# Shaping a nanobody against a GlxA family regulator

The starting design is a 112-residue nanobody set against a largely helical surface of its target, a Bradyrhizobium GlxA family transcriptional regulator with an amidase domain.

Target sequence, possibly a single domain: MFSPPVTGSAAQLLLSAHAAEIVVHALFGERGWIAADPATDLQWTRLQSVKQRMDADLAYPWSIDELARNAGLSRRSFNQKFRMAYGQSAIDYLRAQRLDAARAFLIHQRLSVTEAAYRVGYAHPANFATAFRRRFGHSPSHYQ

Starting nanobody: EVQLVESGGGLVQAGGSLRLSCVASGISVERSFMAWYRQPPGNERDWVATIFLSSTHYADSVKGRFTVSRDNAKNTLYLQMNSLEPEDTATYYCWDIQNDIWGQGTLVTVSS

Here is the predicted structure of the unmutated complex.
């Protein structure tokens, strides 16, 4: 079942990440399957979009309040839904993604420890080194 | 009526592989925000993996060993589990996050 909703029809709401959920429902909801409440589906779509934005710009100083606002959720609801969907808080998720990316930079791009730390959003290389050792079991200088 | 049915669990030796299935009715797995969770004996349910549209995400403990996929024609969600370890022993559940519907689970036992 396909219709071309991008011509300004009922699914013309593709201006932002929250509009993607509406397009999915317009394209696929006609099979007689029970769809979740549209407002709730939009919140989940926005949550995924916020996660994707974090993945695309790890160095940006994301805050929980900004993430929740972008998802259209209270801080408490955002933390709950993010943990339900991704198994950990958004802040813990960001830390893990930053450290994983930093390790890749050290291995594949031969960045210095300081360069890798700054590249993934650590303001203080010493804090980066501590977190890195905690996650990987050895200091980032291991790759120098 | 939304219903999720897991299958494919069983006894496997460490290092082995299993593929779990979650057959859905009443919803489209293609359009749903779906997850796999597992409950080790005597413990709480732990998140394993999530899939929505083309996006997948995995717990650190299973990253690189487990893969979530789906077959939209069969309306089925899969969990491919490779390099299984005894700590992967659990009842595995699929979950439709949006509707808050769980399957009944399928037991995976990994022996050393």
């Amino acid at each position: 079942m396909f219709s071309p909703p991008v011509t300004g029809s009922a699914a013309q709401l593709l201006l932002s990440a929250h509009a993607a959920e509406i397009v999915v429902h317009a394209l696929f909801g006609e099979r007689g399957w029970i769809a979740a409440d549209p407002a709730t589906d939009l919140q989940w779509t926005r949550l995924q979009s916020v996660k994707q934005r974090m993945d695309a710009d790890l160095a940006y100083p994301w805050s929980i309040d900004e993430l929740a606002r972008n998802a259209g959720l209270s801080r408490r609801s955002f933390n709950q839904k993010f943990r339900m969907a991704y198994g950990q808080s958004a802040i813990d998720y960001l830390r893990a993604q930053r450290l994983d990316a930093a390790r890749a930079f050290l291995i594949h791009q031969r960045l210095s420890v300081t360069e890798a730390a700054y590249r993934v959003g650590y303001a203080h290389p010493a804090n980066f080194a501590t977190a890195f050792r905690r996650r990987f079991g050895h200091s980032p200088s291991h790759y120098q | 009526e939304v219903q999720l049915v897991e299958s494919g669990g069983g006894l496997v030796q460490a290092g082995g592989s299993l593929r779990l299935s979650c057959v859905a009715s009443g919803i489209s797995v293609e359009r749903s925000f779906m997850a796999w969770y597992r409950q080790p004996p005597g413990n709480e349910r732990d998140w394993v993996a999530t899939i929505f549209l083309s996006s997948t995400h995995y717990a650190d403990s299973v990253k690189g060993r487990f893969t979530v996929s789906r077959d939209n024609a069969k309306n089925t969600l899969y969990l491919q589990m490779n390099s299984l370890e005894p700590e992967d022993t659990a009842t595995y559940y699929c979950w439709d996050i949006q509707n808050d519907i769980w399957g009944q689970g399928t037991l995976v036992t990994v022996s050393s």

Numbering is sequential along each chain, not by an antibody scheme, and residues belong to the nanobody unless marked as the target's. F33, W95 and I97 cover a hydrophobic patch formed by target W44, M84, A85 and Y86. CDR2 reaches target Q48 and K51, while CDR1 lies along the loop carrying target W33 and I34.

Every structure and outcome here is computed by a model, with nothing measured in a lab.

## Candidate 1

Q: G26 shares a backbone hydrogen bond with target I34, and I27 grazes target W33 and I34. What do G26->N and I27->V do?

A: Predicted affinity holds about level, so the start remains the running best. N26 keeps the bond, which needs no side chain, and V27 still grazes target W33. R31 leaves that tryptophan, and D60 approaches the like-charged target D100.

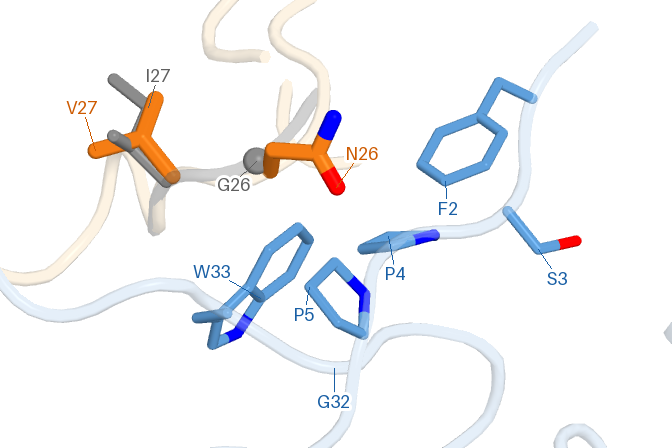
G26->N and I27->V near target G32 and W33, old binder overlaid on the new pose, with old side chains gray, new ones orange and target residues blue. Here and below, any dashes link polar atoms that lie close in one sampled model; the description keeps to bonds found in a majority of the models.

## Candidate 2

Q: G26 bonds to target I34, S28 rests on target W33, T50 hydrogen-bonds to the backbone of target A85, and F52 lies against target Q48. How do G26->A, S28->K, T50->I and F52->Y fare?

A: Predicted affinity falls sharply, and the replacements are dropped. No reliable pose emerges. Isoleucine lacks threonine's hydrogen-bonding hydroxyl, one possible cause among the four changes.

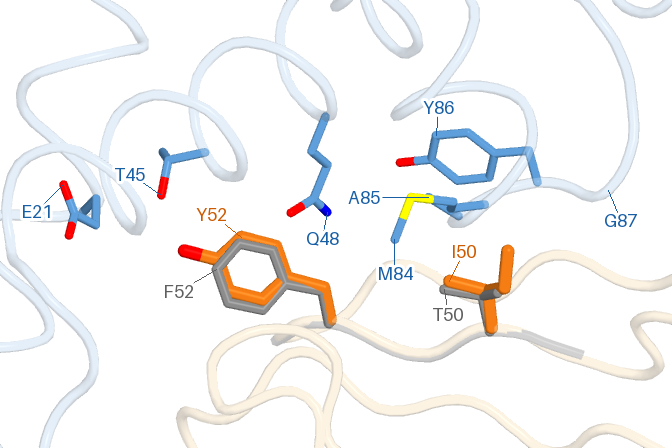
F52->Y and T50->I, overlaid on the earlier pose, near target Q48 and A85.

## Candidate 3

Q: S28 touches target W33, and H57 sits against target K51, Y86 and Y93. What follows from S28->N and H57->N?

A: This is a better predicted binder and becomes the running best. The pose shifts, leaving G26 and N28 without steady partners and R31 off target W33. N57 still touches target Y86 and now hydrogen-bonds to target K51. An amide oxygen suits lysine, which may explain the gain, though neither replacement is tested alone.

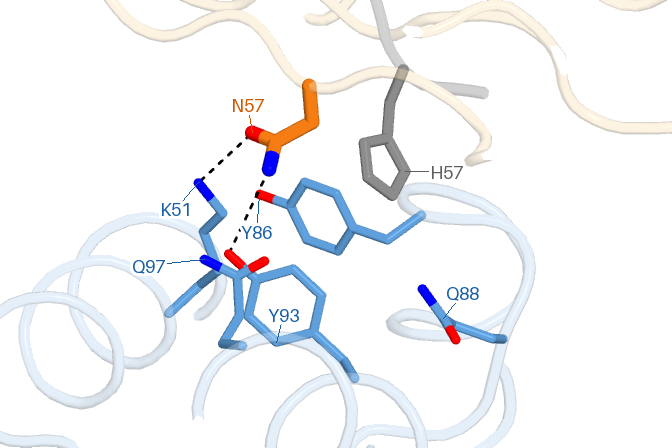
H57->N among target K51, Y86 and Y93.

## Candidate 4

Q: G26 now has no steady partner, while I97 nestles against target W44 and A85. What happens with G26->I and I97->R?

A: The result is a far poorer predicted binder, so candidate 3 stays. The model cannot place it confidently, plausibly because arginine brings a charge that is costly to bury in a hydrophobic patch.

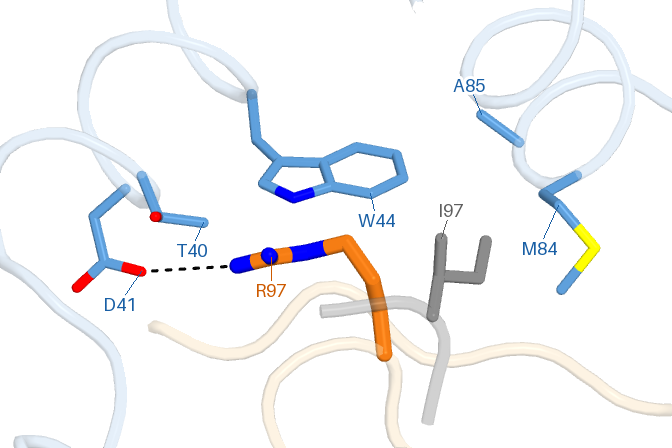
I97->R beside target W44, M84 and A85.

## Candidate 5

Q: With G26 unengaged and N99 just brushing target A36, what do G26->P and N99->T bring?

A: Predicted affinity barely moves, and the running best stands. P26 touches target I34 and restores the backbone bond, N75 meets target W33, and T99 has no lasting contact. Added contacts need not mean a better design.

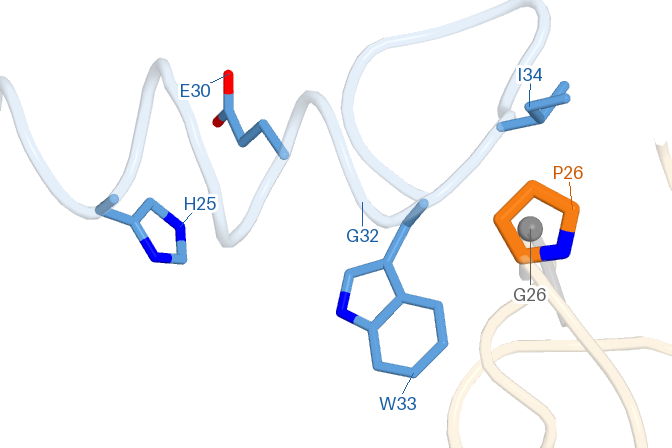
G26->P near target W33 and I34.

## Candidate 6

Q: N28 lacks a steady contact, F33 covers target W44, A85 and Y86, and T50 and S55 hydrogen-bond to target A85 and Q48 respectively. What about N28->D, F33->Y, T50->K and S55->W?

A: Predicted affinity falls steeply, and none is kept. Without a dependable pose, the cause is a guess: lysine may not reproduce threonine's short-reaching bond, or the larger side chains may crowd the interface.

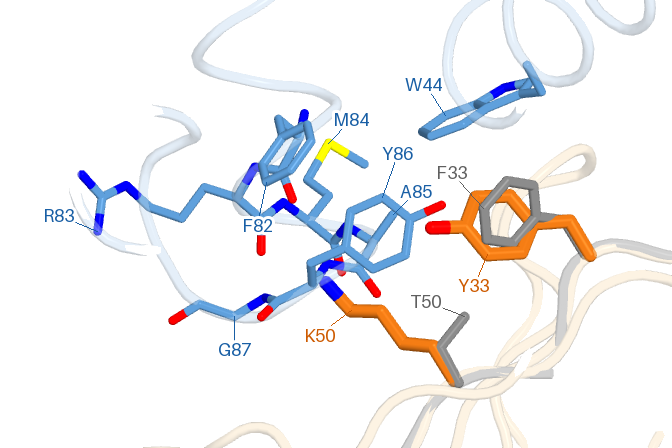
F33->Y and T50->K, overlaid on the earlier pose, near target W44, A85 and Y86.

## Candidate 7

Q: G26 remains unengaged, and F52 leans on target Q48. Do G26->A and F52->T change anything?

A: Predicted affinity rises, giving a new running best. In a shifted pose, A26 touches target I34 and bonds to its backbone, while T52 adds a hydrogen bond to target Q48. F33 trades target A85 for target T45 and Q48, and T50 reaches target Y86. Either new bond, or the reseating itself, could be responsible.

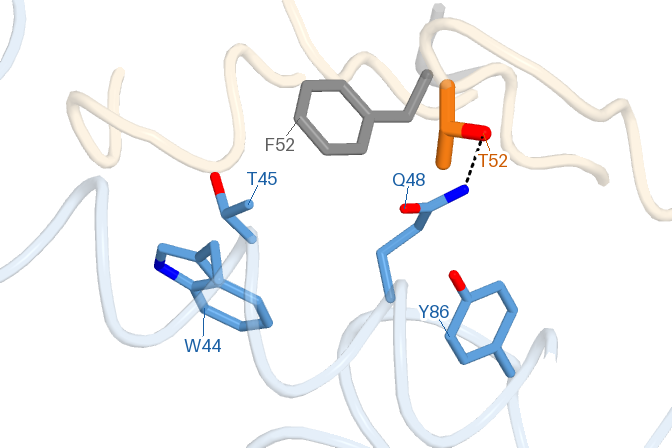
F52->T beside target W44, T45 and Q48.

## Candidate 8

Q: T50 bonds to the backbone of target A85 and touches target Y86, while S54 hydrogen-bonds to target Q48 and Q52. How do T50->I and S54->F turn out?

A: They make a much poorer predicted binder, leaving candidate 7 in place. No trustworthy pose appears. Neither new side chain can hydrogen-bond, so lost polar anchoring is a reasonable suspect.

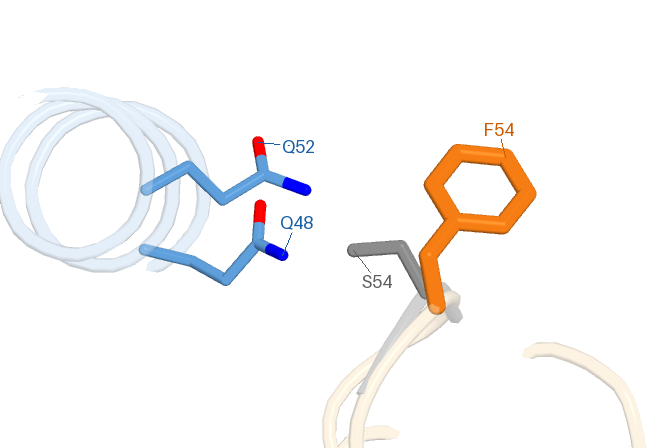
S54->F, overlaid on the earlier pose, near target Q48 and Q52.

## Candidate 9

Q: N57 bonds to target K51 and touches target Y86, and N99 rests on target A36. What comes of N57->R and N99->R?

A: Predicted affinity falls a long way, and both are discarded. The placement is uncertain, but R57 would put a positive charge by target K51, possibly turning a hydrogen bond into repulsion.

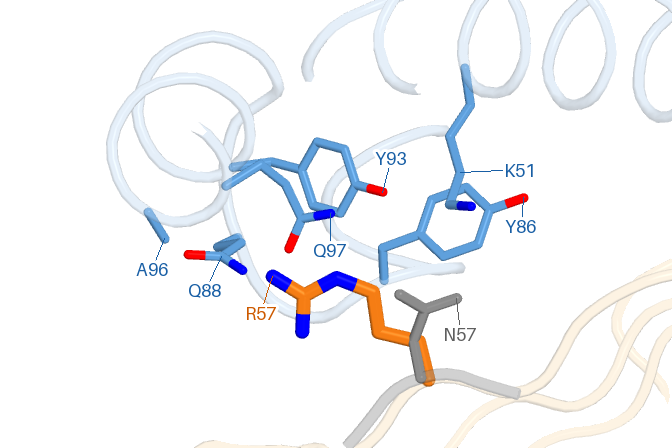
N57->R near target K51, Y86 and Y93.

## Candidate 10

Q: I27 skims target W33 and I34, N28 now rests on target W33, F33 contacts target W44, T45 and Q48, and S55 brushes target Q48 and K51. What do I27->F, N28->D, F33->S and S55->L yield?

A: This far poorer predicted binder is set aside. The model finds no convincing arrangement. Serine cannot fill the space of an aromatic ring beside target W44, which may account for part of the loss.

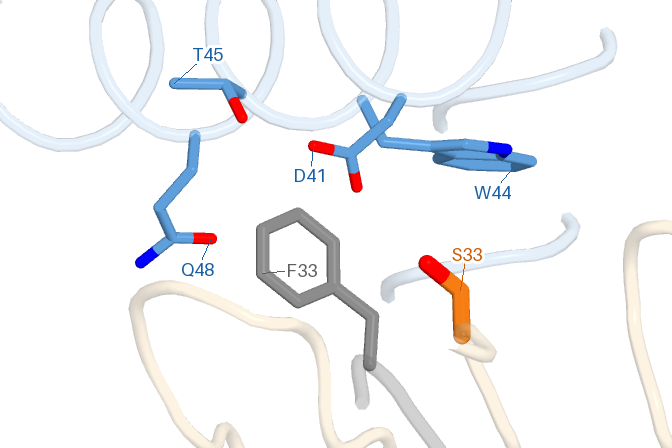
F33->S facing target W44, T45 and Q48.

## Candidate 11

Q: A26 holds target I34, T52 bonds to target Q48, S54 bonds to target Q48 and Q52, and I97 touches target W44 and A85. Where do A26->G, T52->F, S54->G and I97->L lead?

A: Predicted affinity is essentially unchanged, and candidate 7 carries on. G26 keeps its backbone bond, F52 meets target Q48 through packing and a backbone hydrogen bond, and G54 loses contact. L97 adds target M84, and F33 moves back toward target A85. Serine's bonds at 54 seem dispensable, unless gains elsewhere offset them.

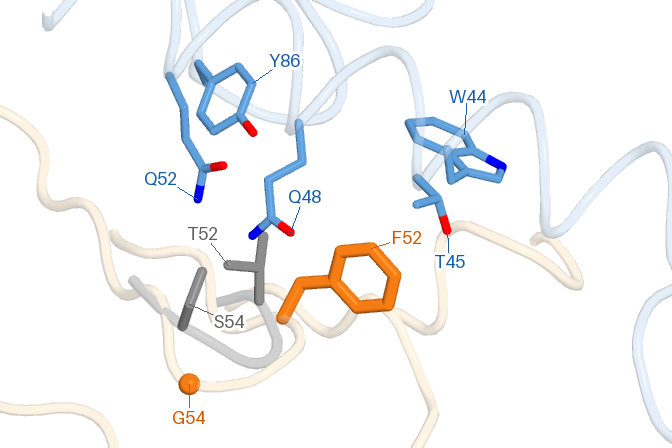
T52->F and S54->G near target Q48 and Q52.

## Candidate 12

Q: N28 touches target W33, F33 and I97 both meet target W44, and N57 bonds to target K51. What is the effect of N28->E, F33->L, N57->R and I97->L?

A: Predicted affinity falls heavily, and the running best is unchanged. The pose is too doubtful to read. Since candidate 11 tolerates L97, suspicion rests on the lost ring at 33 and the new charges at 28 and 57.

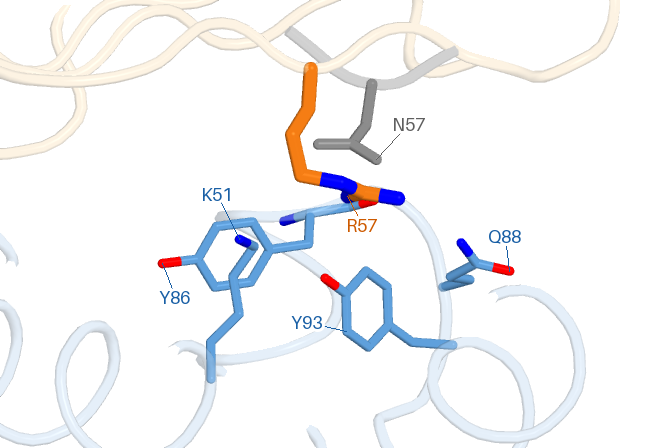
N57->R alongside target K51, Y86 and Q88.

## Candidate 13

Q: T50 engages target A85 and Y86, and I97 lies against target W44 and A85. How does the design respond to T50->A and I97->R?

A: It becomes a much poorer predicted binder, and neither replacement survives. No settled pose results. Removing a hydroxyl and burying a charge could each disturb the fit around target A85.

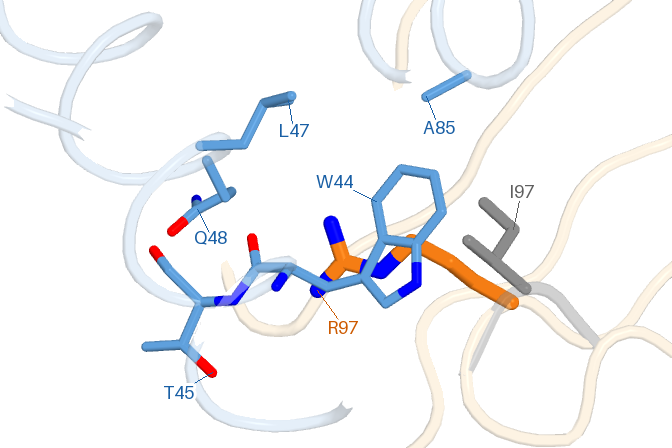
I97->R, overlaid on the earlier pose, near target W44 and A85.

## Candidate 14

Q: T52 and S54 both bond to target Q48, L53 has no steady partner, and Q98 bonds to target D41 while touching target W44. What results from T52->F, L53->G, S54->D and Q98->M?

A: Predicted affinity rises, and all four enter the running best. F52 leans on target Q48, G53 and D54 make no lasting contact, and M98 lies against target D41 and W44. F33 swaps target T45 and Q48 for target A85 and Y86. Hydrogen bonds disappear, so better nonpolar packing around target W44 is a plausible explanation.

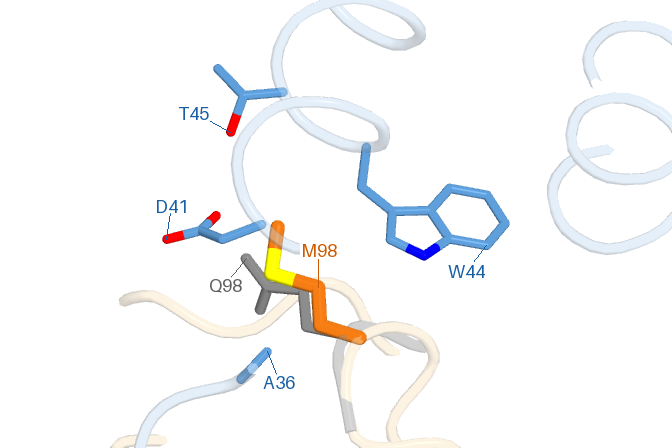
Q98->M beside target D41 and W44.

## Candidate 15

Q: F52 touches target Q48, W95 covers target M84, I97 meets target W44 and A85, and N99 rests on target A36. What do F52->Y, W95->Y, I97->L and N99->M produce?

A: They give a better predicted binder, which takes over as the running best. The new side chains retain those contacts, while Y52 adds a hydrogen bond to target T45, L97 reaches target M84, and M99 extends to target A35. F33 regains target Q48, although it and T50 leave target Y86, and N57 loses a bond to target Y93. Broader hydrophobic coverage and the new bond may share the credit.

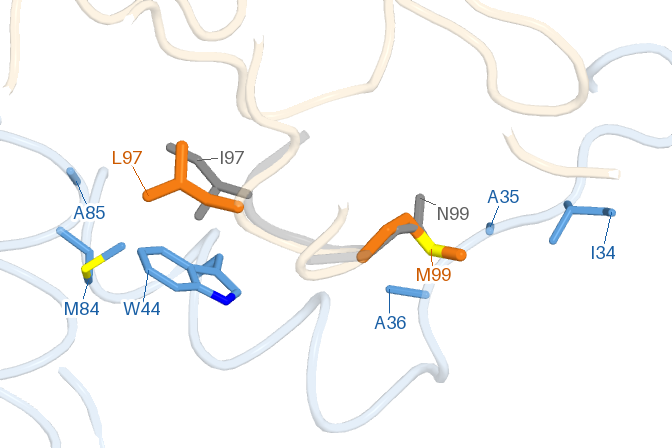
I97->L and N99->M near target A35, A36, W44 and M84.

## What the target wants

Candidate 15 is the overall best, a far better predicted binder than the start, built through candidates 3, 7 and 14.

Final nanobody: EVQLVESGGGLVQAGGSLRLSCVASAINVERSFMAWYRQPPGNERDWVATIYGDSTNYADSVKGRFTVSRDNAKNTLYLQMNSLEPEDTATYYCYDLMMDIWGQGTLVTVSS

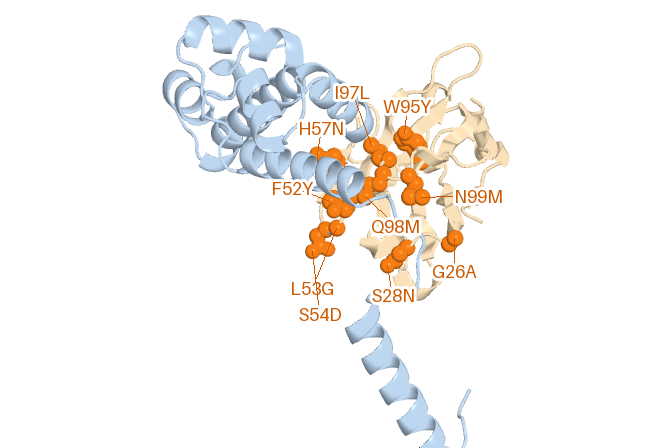
The whole final complex, target pale blue and binder pale orange, with side chains that differ from the start as orange spheres.

The predictions favor aromatic and nonpolar side chains over target W44, M84 and A85, supplied by F33, Y95, L97 and M98, with M99 extending the cover to target A35 and A36.

Around this core they favor neutral hydrogen-bonding groups: Y37 and T50 to the backbone of target M84 and A85, Y52 to target T45, S55 to target Q48, and N57 to target K51. Framework W47 adds packing, and D60 and K63 form salt bridges with target R135 and D100, though no candidate varies them. Position 26, which bonds through its backbone, accepts several side chains, as do 52 and 54.

The predictions argue against replacing F33 or T50, or placing arginine at 57 or 97. Every large fall includes at least one of these, and some also carry a charge at 28 or bulk at 55. Because the replacements always come in groups, these remain recurring patterns and not isolated causes.